# Minibinder mutations at the EngB interface

The target is the probable GTP-binding protein EngB from Chlorobium phaeobacteroides.

Target sequence: MKIRNATFYKSVSAIDHLPKEQLPEIVFVGRSNVGKSTLLNSLTARKGLAKTSSTPGKTQLINYFVINESCYFVDLPGYGYAKVDKGKKYEWGKLLSHYVSTRDSITLVVLLIDSRHPDMESDHLMAEFLEHCGRPYGVVLTKYDKLKQQAKAAARLAVKSYSLKSKFIVNYSAISGQGKEELLEQLAIYTG

Starting binder: MTEREREKEELRRKLIEVTKPMNLDEVYLYKFILIMMETPEDFIEVVAEVMRKAVAEKERRMR

The two are predicted to dock like this:
Amino acid sequence: MKIRNATFYKSVSAIDHLPKEQLPEIVFVGRSNVGKSTLLNSLTARKGLAKTSSTPGKTQLINYFVINESCYFVDLPGYGYAKVDKGKKYEWGKLLSHYVSTRDSITLVVLLIDSRHPDMESDHLMAEFLEHCGRPYGVVLTKYDKLKQQAKAAARLAVKSYSLKSKFIVNYSAISGQGKEELLEQLAIYTG
Amino acid sequence: MTEREREKEELRRKLIEVTKPMNLDEVYLYKFILIMMETPEDFIEVVAEVMRKAVAEKERRMR
Repeated sequence: MKIRNATFYKSVSAIDHLPKEQLPEIVFVGRSNVGKSTLLNSLTARKGLAKTSSTPGKTQLINYFVINESCYFVDLPGYGYAKVDKGKKYEWGKLLSHYVSTRDSITLVVLLIDSRHPDMESDHLMAEFLEHCGRPYGVVLTKYDKLKQQAKAAARLAVKSYSLKSKFIVNYSAISGQGKEELLEQLAIYTG
Repeated sequence: MTEREREKEELRRKLIEVTKPMNLDEVYLYKFILIMMETPEDFIEVVAEVMRKAVAEKERRMR
């Protein structure tokens, strides 16, 4: 796909505030600091569209971006290092699990994994959850430019071993632009 | 035994108890919630251990 425009639409903190339009949604998930906001900005060629934050937990909302006036990119809160009250975190986790498992307009989940730490148990558990609820998903290995060739092959093998039902595994570098064209081609399948 | 190991064992025990009445879908949803809540990776390892055993047990009972 070719992204001609990408704009922030809304932030959502409750299910009844989700967009009512029947546009396809591509949902981006991953550990905090995996480079999700950097990837979204790189992918859309828009500086500052998805805000990067040095303060963990600041992105506790579901953020919707309208792409080509025809689909949504959806940025979920990062998992693993949120610094919020545990009670609120539990209720928020329930809301997010319901959103990911039941929302009919979601056509693809993109699971971002830091290629330097490709075997994190939290990423295993996320992939298992996505496979259980029958969500089509793909994997993106982020920060791939930081790896030497042997580590690149090892990272892909590690991820493949626990993401057997994933639709794709793409190596991505926001710095070099590696993987951008390939990822956009994959996303086009799920946007219509 | 270290204090950290003692905390992990207590977590293991609680997770086994909480998941006992759950069905398969509830275990997977609870697992997702714990990913969003749990920060230390070594505690996530305990979550993964217990939840995978719970899934296997519930899958056997569905047969």

Every structure and every effect on binding described here comes from computation, not from experiment.

## Helix 3 and the core of helix 2

The starting binder is the template for the first step, E41->N/V47->Q. Binder E41 forms a salt bridge with target R31, rests against target M120 and hydrogen-bonds to the backbone of target E121 and S122, while binder V47 only grazes target L125. The pair is predicted to be deleterious and is dropped. The variant cannot be placed reliably on EngB. A shorter, uncharged asparagine would probably give up the salt bridge, but V47->Q may share the blame.

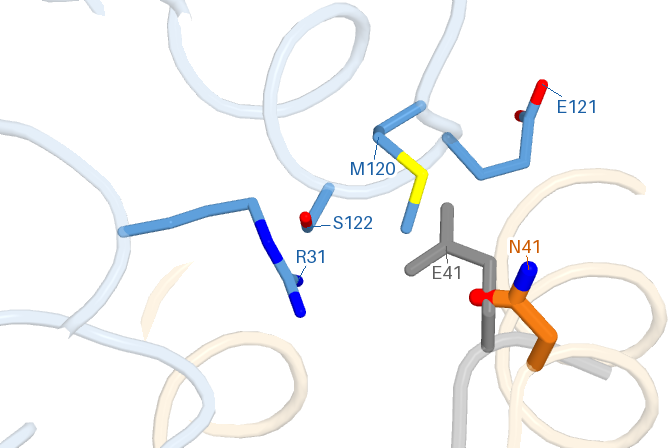
E41->N near target R31, M120, E121 and S122, with the old side chain gray, the new one orange and target residues blue. The close-ups each come from a single predicted structure, whose polar contacts are dashed; the text goes by what most predictions agree on, which may be fewer bonds.

I44->K changes a helix 3 residue that lies against target E121 and S122. This is predicted to be strongly deleterious, and no dependable binding mode emerges. A lysine near a target glutamate looks attractive on paper, but the position seems to need nonpolar packing more than a complementary charge.

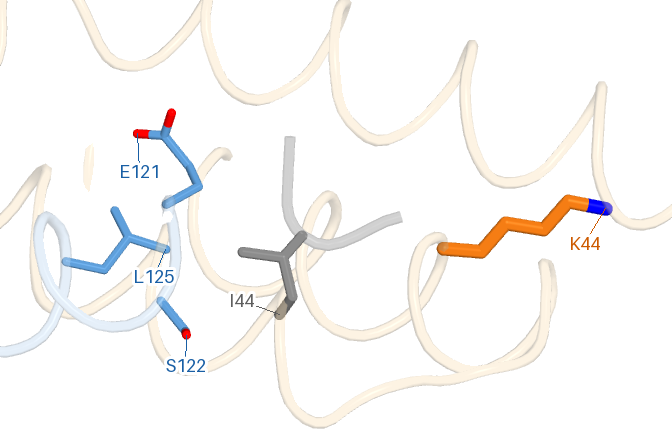
I44->K laid onto the template's pose, with target E121, S122 and L125.

On helix 2, F32->Y adds a hydroxyl to a ring that sits among target L96, S97, M126 and F129. The predicted effect is deleterious, so F32 stays. The tyrosine's contacts are uncertain, but this mostly hydrophobic patch may lack the room or a well-placed partner for the hydroxyl.

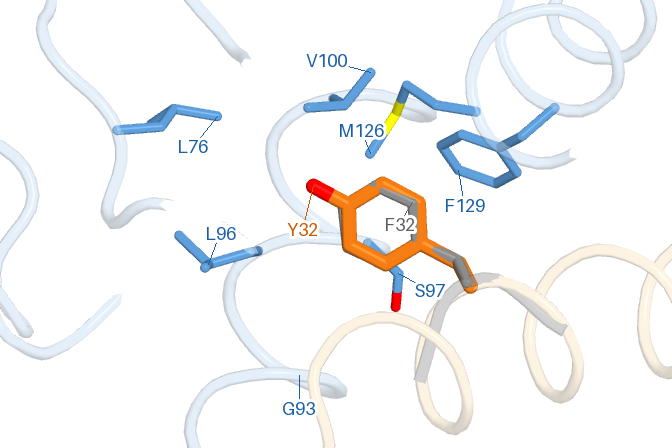
F32->Y among target residues including L96, S97, M126 and F129.

One turn along, I35->W replaces an isoleucine that touches target Y79, L125 and M126. Tryptophan is predicted to be strongly deleterious. There is no trustworthy model of this complex, though the simplest reading is that an indole is too large for a space that suits an aliphatic side chain.

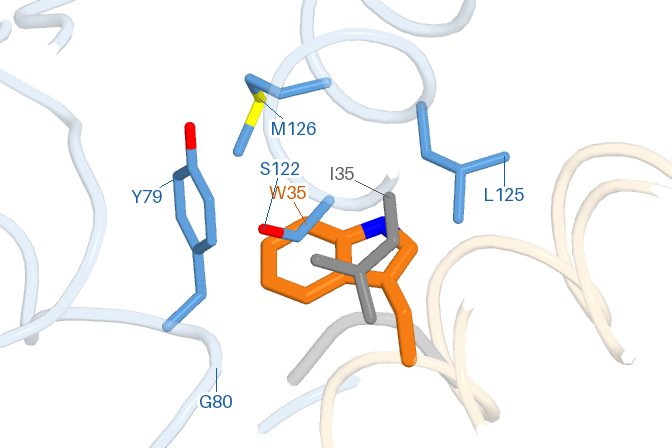
I35->W with target Y79, G80, S122, L125 and M126.

Back on helix 3, A48->S alters a small residue facing target E121 and L125. The mutation is predicted to be neutral, and the template keeps alanine. Serine retains both contacts and adds a hydrogen bond to target E121. That bond may only repay the cost of taking water away from the two polar groups.

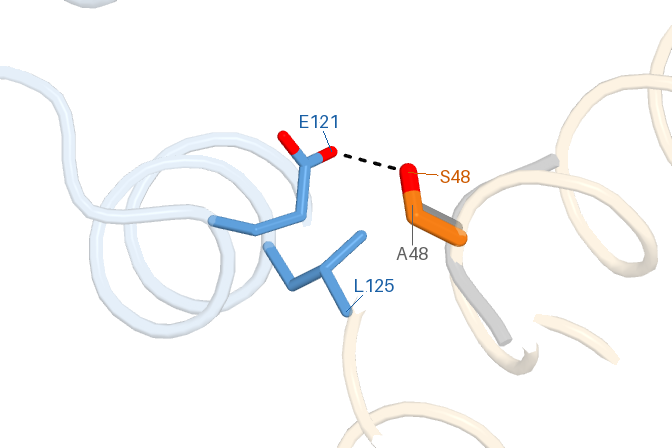
A48->S beside target E121 and L125.

The next step is M37->Y/E41->V. Binder M37 leans on target K89 and Y90, and binder E41 holds target R31 and the backbone of target E121 and S122. Together the mutations are predicted to be strongly deleterious, leaving the binder's placement unresolved. Valine cannot reproduce the glutamate's polar bonds, and tyrosine may fit less easily than flexible methionine, but the two effects cannot be separated.

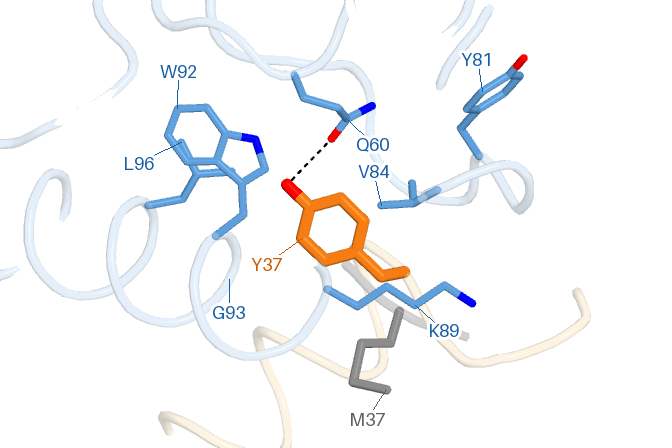
M37->Y among target residues including Y81, V84, K89 and W92.

E41->H/I44->Y changes two binder residues that meet target E121 and S122, the first through hydrogen bonds and the second through packing. The prediction is deleterious, again without a reliable structure. Histidine is a poor stand-in for a carboxylate beside target R31, which could contribute. All three replacements of E41 come with a second mutation, however, so its importance remains an inference.

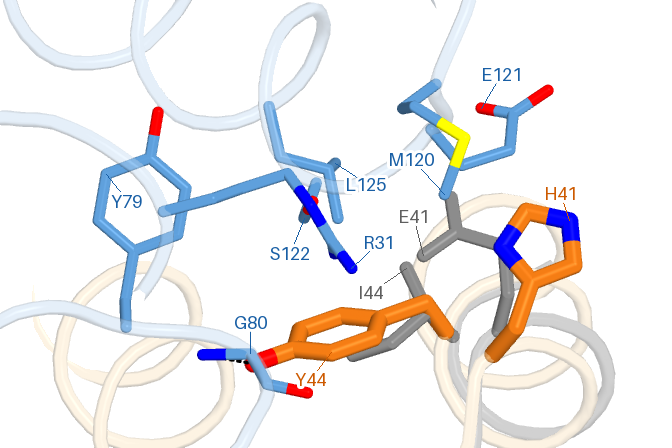
E41->H/I44->Y with target residues including R31, M120, E121 and S122.

A48->L puts a larger nonpolar group where alanine meets target E121 and L125. It is predicted to be strongly deleterious, so the starting binder is still the template. No clear arrangement of the complex is found. Since serine is tolerated here, size is the likely issue: helix 3 may approach the target too closely to fit a leucine.

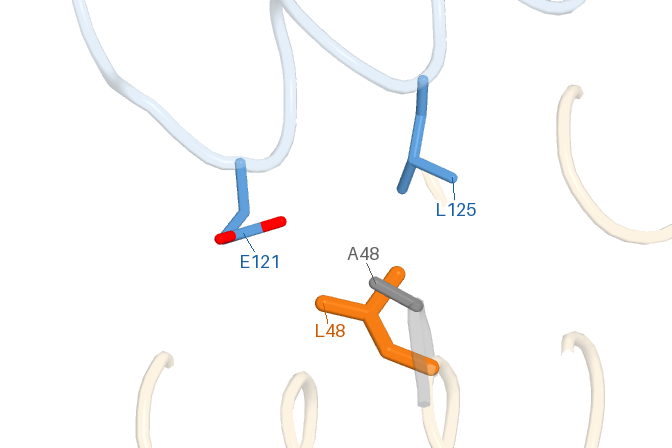
A48->L beside target E121 and L125.

## Along helix 2 and into the loop

L29->E places an acid where the binder's leucine packs against target S97 and F129. This step is predicted to be strongly beneficial, and the variant becomes the template. E29 makes only glancing contact with target K94, S97 and F129, so direct contacts do not explain the size of the gain. Longer-range attraction to target K94 may help, as may having a water-friendly side chain at the rim of the interface.

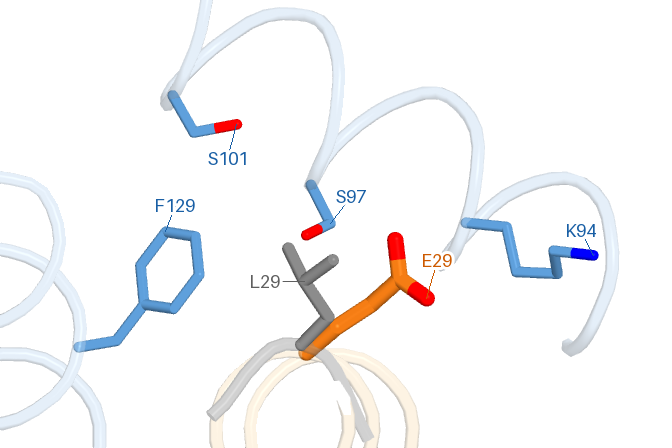
L29->E with target K94, S97, S101 and F129.

With E29 in place, D25->L replaces an aspartate that hydrogen-bonds to target H132. A strongly deleterious effect is predicted. Leucine merely brushes the histidine, although binder K31 gains contact with target L125. The lost hydrogen bond is the likely cause, perhaps because it holds this end of helix 2 in position.

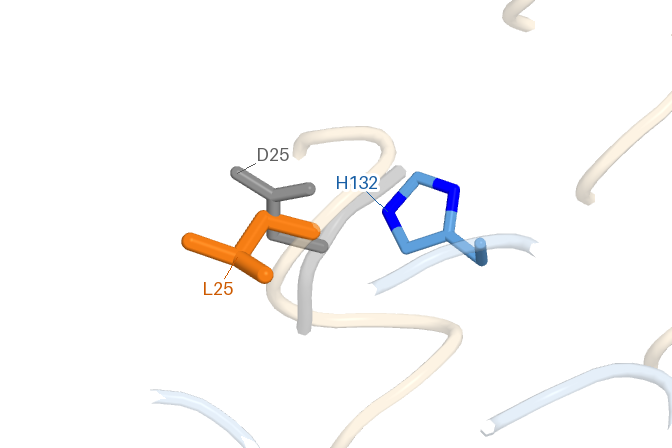
D25->L beside target H132.

F32->S removes the ring that lies against target L96, S97, M126 and F129. The mutation is predicted to be strongly deleterious. Serine hydrogen-bonds to target S97 and still touches target F129, but its neighbors shift: binder Y28 loses target E128 and F129, and binder M36 trades target P77 for G93 and M126. One hydrogen bond apparently cannot replace a buried ring. Together with the tyrosine result, this suggests a site that prefers a large, fully nonpolar side chain.

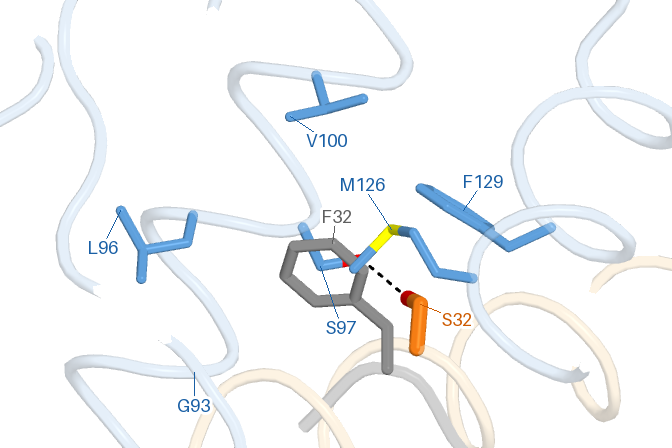
F32->S with target G93, L96, S97, V100, M126 and F129.

D25->L/E38->M changes both the partner of target H132 and a residue in the binder's loop. There, E38 lies along target G80, Y81 and A82, hydrogen-bonds to the A82 backbone and forms a salt bridge with target K89. The combination is predicted to be strongly deleterious and is not kept. L25 hardly reaches target H132, and M38 retains only the packing against target G80 and Y81. Because D25->L alone carries a large penalty, this step says little about the methionine.

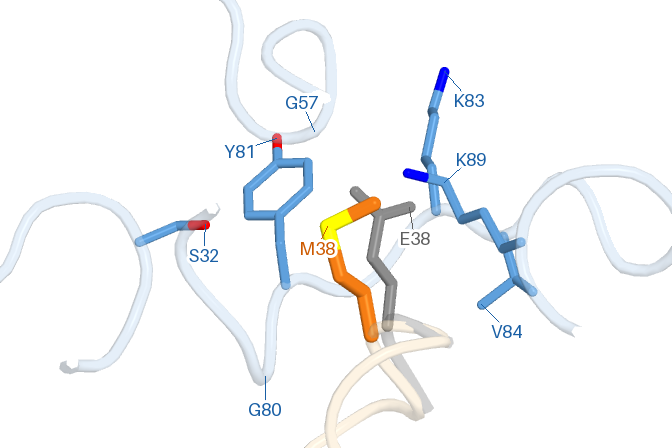
E38->M among target residues including G80, Y81, V84 and K89.

## The edge near target E121, E128 and H132

In L24->S/R52->L, the binder's original leucine rests on target H132, and its arginine forms salt bridges with target E121 and E128. These mutations are predicted to be deleterious as a pair. S24 keeps only a faint contact with the histidine and L52 has no consistent target partner, while binder E45 comes against target E121. Lost packing, lost positive charge or both could be responsible.

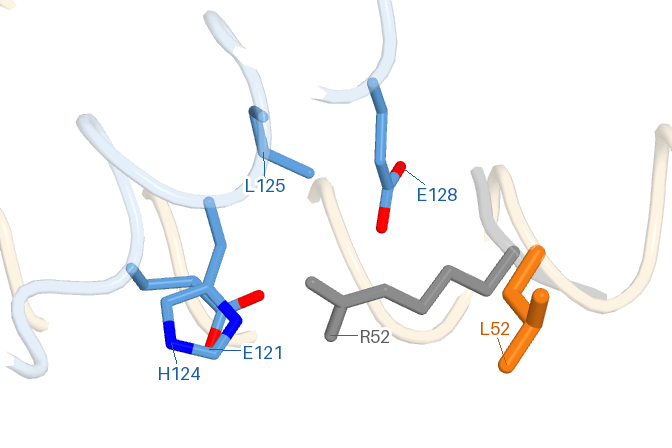
R52->L with target E121, H124, L125 and E128.

R52->K swaps the same salt-bridging arginine for a shorter basic residue. The predicted result is neutral, and R52 stays in the template. Lysine makes no persistent contact with the target, so the salt bridges themselves appear dispensable. The previous step's penalty may therefore come from L24->S, or from removing a positive charge near the target's glutamates.

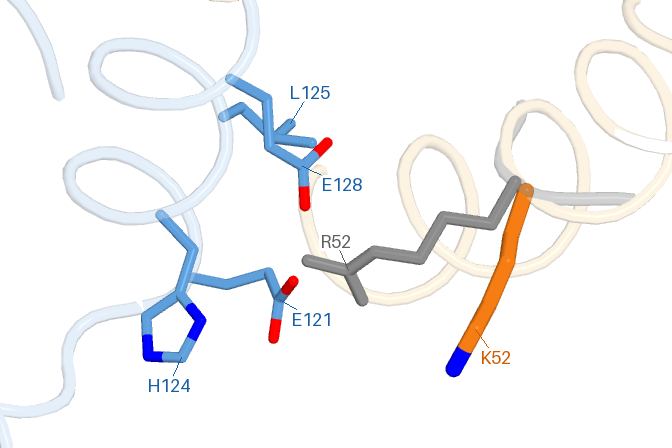
R52->K with target E121, H124, L125 and E128.

## Around target L125 and the Y79 to A82 loop

I35->L exchanges one isomer for another at a position that, in the current template, touches target Y79 and L125. Leucine is predicted to be beneficial and joins E29 in the template. It contacts target Y79, S122 and M126, and binder E45 picks up target E121. Moving the branch point away from the backbone probably improves the fit without adding the bulk that tryptophan does. Leucine also tends to favor a helix more than isoleucine.

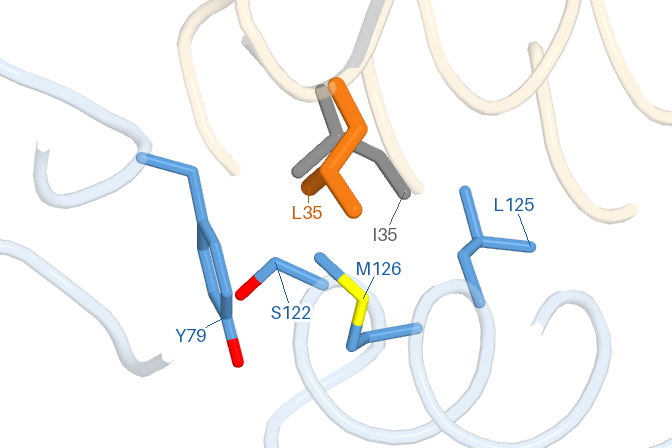
I35->L with target Y79, S122, L125 and M126.

I44->R replaces an isoleucine now nestled against target E121, S122 and L125. This is predicted to be strongly deleterious. Arginine keeps only the S122 contact, and the losses spread: binder E41 loses its hydrogen bond to the target E121 backbone, binder E38 its salt bridge with target K89, and binder M37 its contact with target Y90. As with lysine, a long, charged side chain seems ill suited here, and it may unseat the surrounding interface.

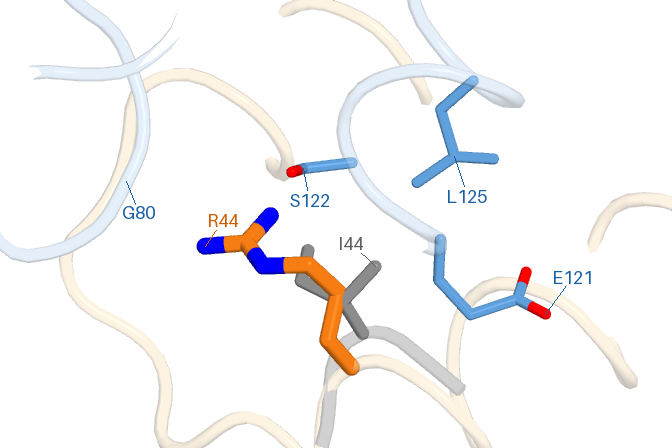
I44->R with target G80, E121, S122 and L125.

K31->Q/E38->G removes two charges from the binder. Its K31 forms a salt bridge with target E128, while its E38 pairs with target K89 and lies against target Y81 and A82. The step is predicted to be beneficial, and both mutations enter the template. Q31 packs against target L125 and hydrogen-bonds to its backbone, G38 only skims target G80, Y81 and A82, and binder P40 gains contact with target Y81. The new hydrogen bond could be responsible, or glycine could let the binder's loop settle differently. Neither mutation is tested alone.

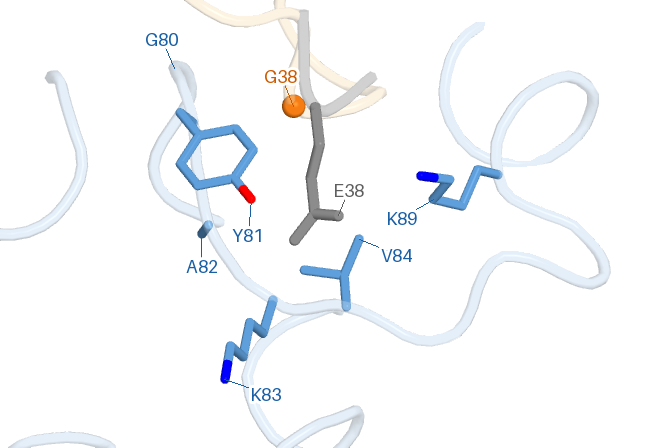
E38->G with target G80, Y81, A82, K83, V84 and K89.

G38->F puts an aromatic ring where glycine lightly touches target G80, Y81 and A82. Phenylalanine is predicted to be deleterious, so glycine is retained. Despite its size, the ring makes only marginal contact with the same residues. It probably restricts the binder's loop and leaves a hydrophobic group exposed, with little packing in return.

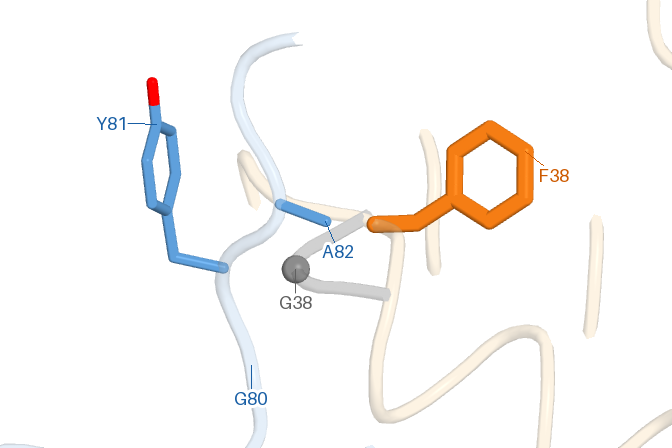
G38->F beside target G80, Y81 and A82.

## What EngB wants from a binder

The best design of the series carries L29->E/K31->Q/I35->L/E38->G. Relative to the start, this set is predicted to be strongly beneficial, and the interface is modelled with confidence.

Final binder: MTEREREKEELRRKLIEVTKPMNLDEVYEYQFILLMMGTPEDFIEVVAEVMRKAVAEKERRMR

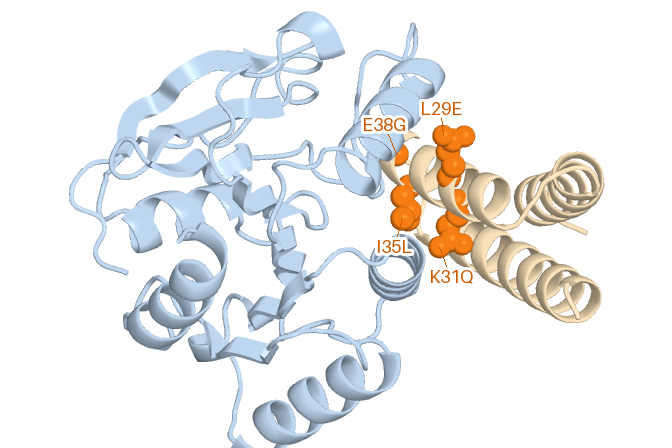
The whole final complex, with the target pale blue, the binder pale orange and side chains that differ from the start as orange spheres.

The predictions favor a hydrophobic face on helix 2 with closely matched side-chain sizes. Binder position 32 prefers phenylalanine, against target L96, M126 and F129, and position 35 prefers leucine, against target Y79, L125 and M126. Binder Y28, Y30, I33, M36 and M37 extend the modelled contact surface, though none is varied alone. On helix 3, the favored choices are isoleucine at 44 and a small residue, alanine or serine, at 48.

Around that core, the predictions favor a hydrogen-bonding aspartate at binder position 25 for target H132 and, on less direct evidence, glutamate at 41 for target R31 and the nearby backbone. Glutamate is strongly preferred to leucine at 29, and glutamine at 31 is favored together with glycine at 38. Position 52 accepts either arginine or lysine.

The changes to avoid, by the same predictions, are tyrosine or serine at binder position 32, extra bulk at 35 or 48, a positive charge at 44, leucine at 25 and phenylalanine at 38.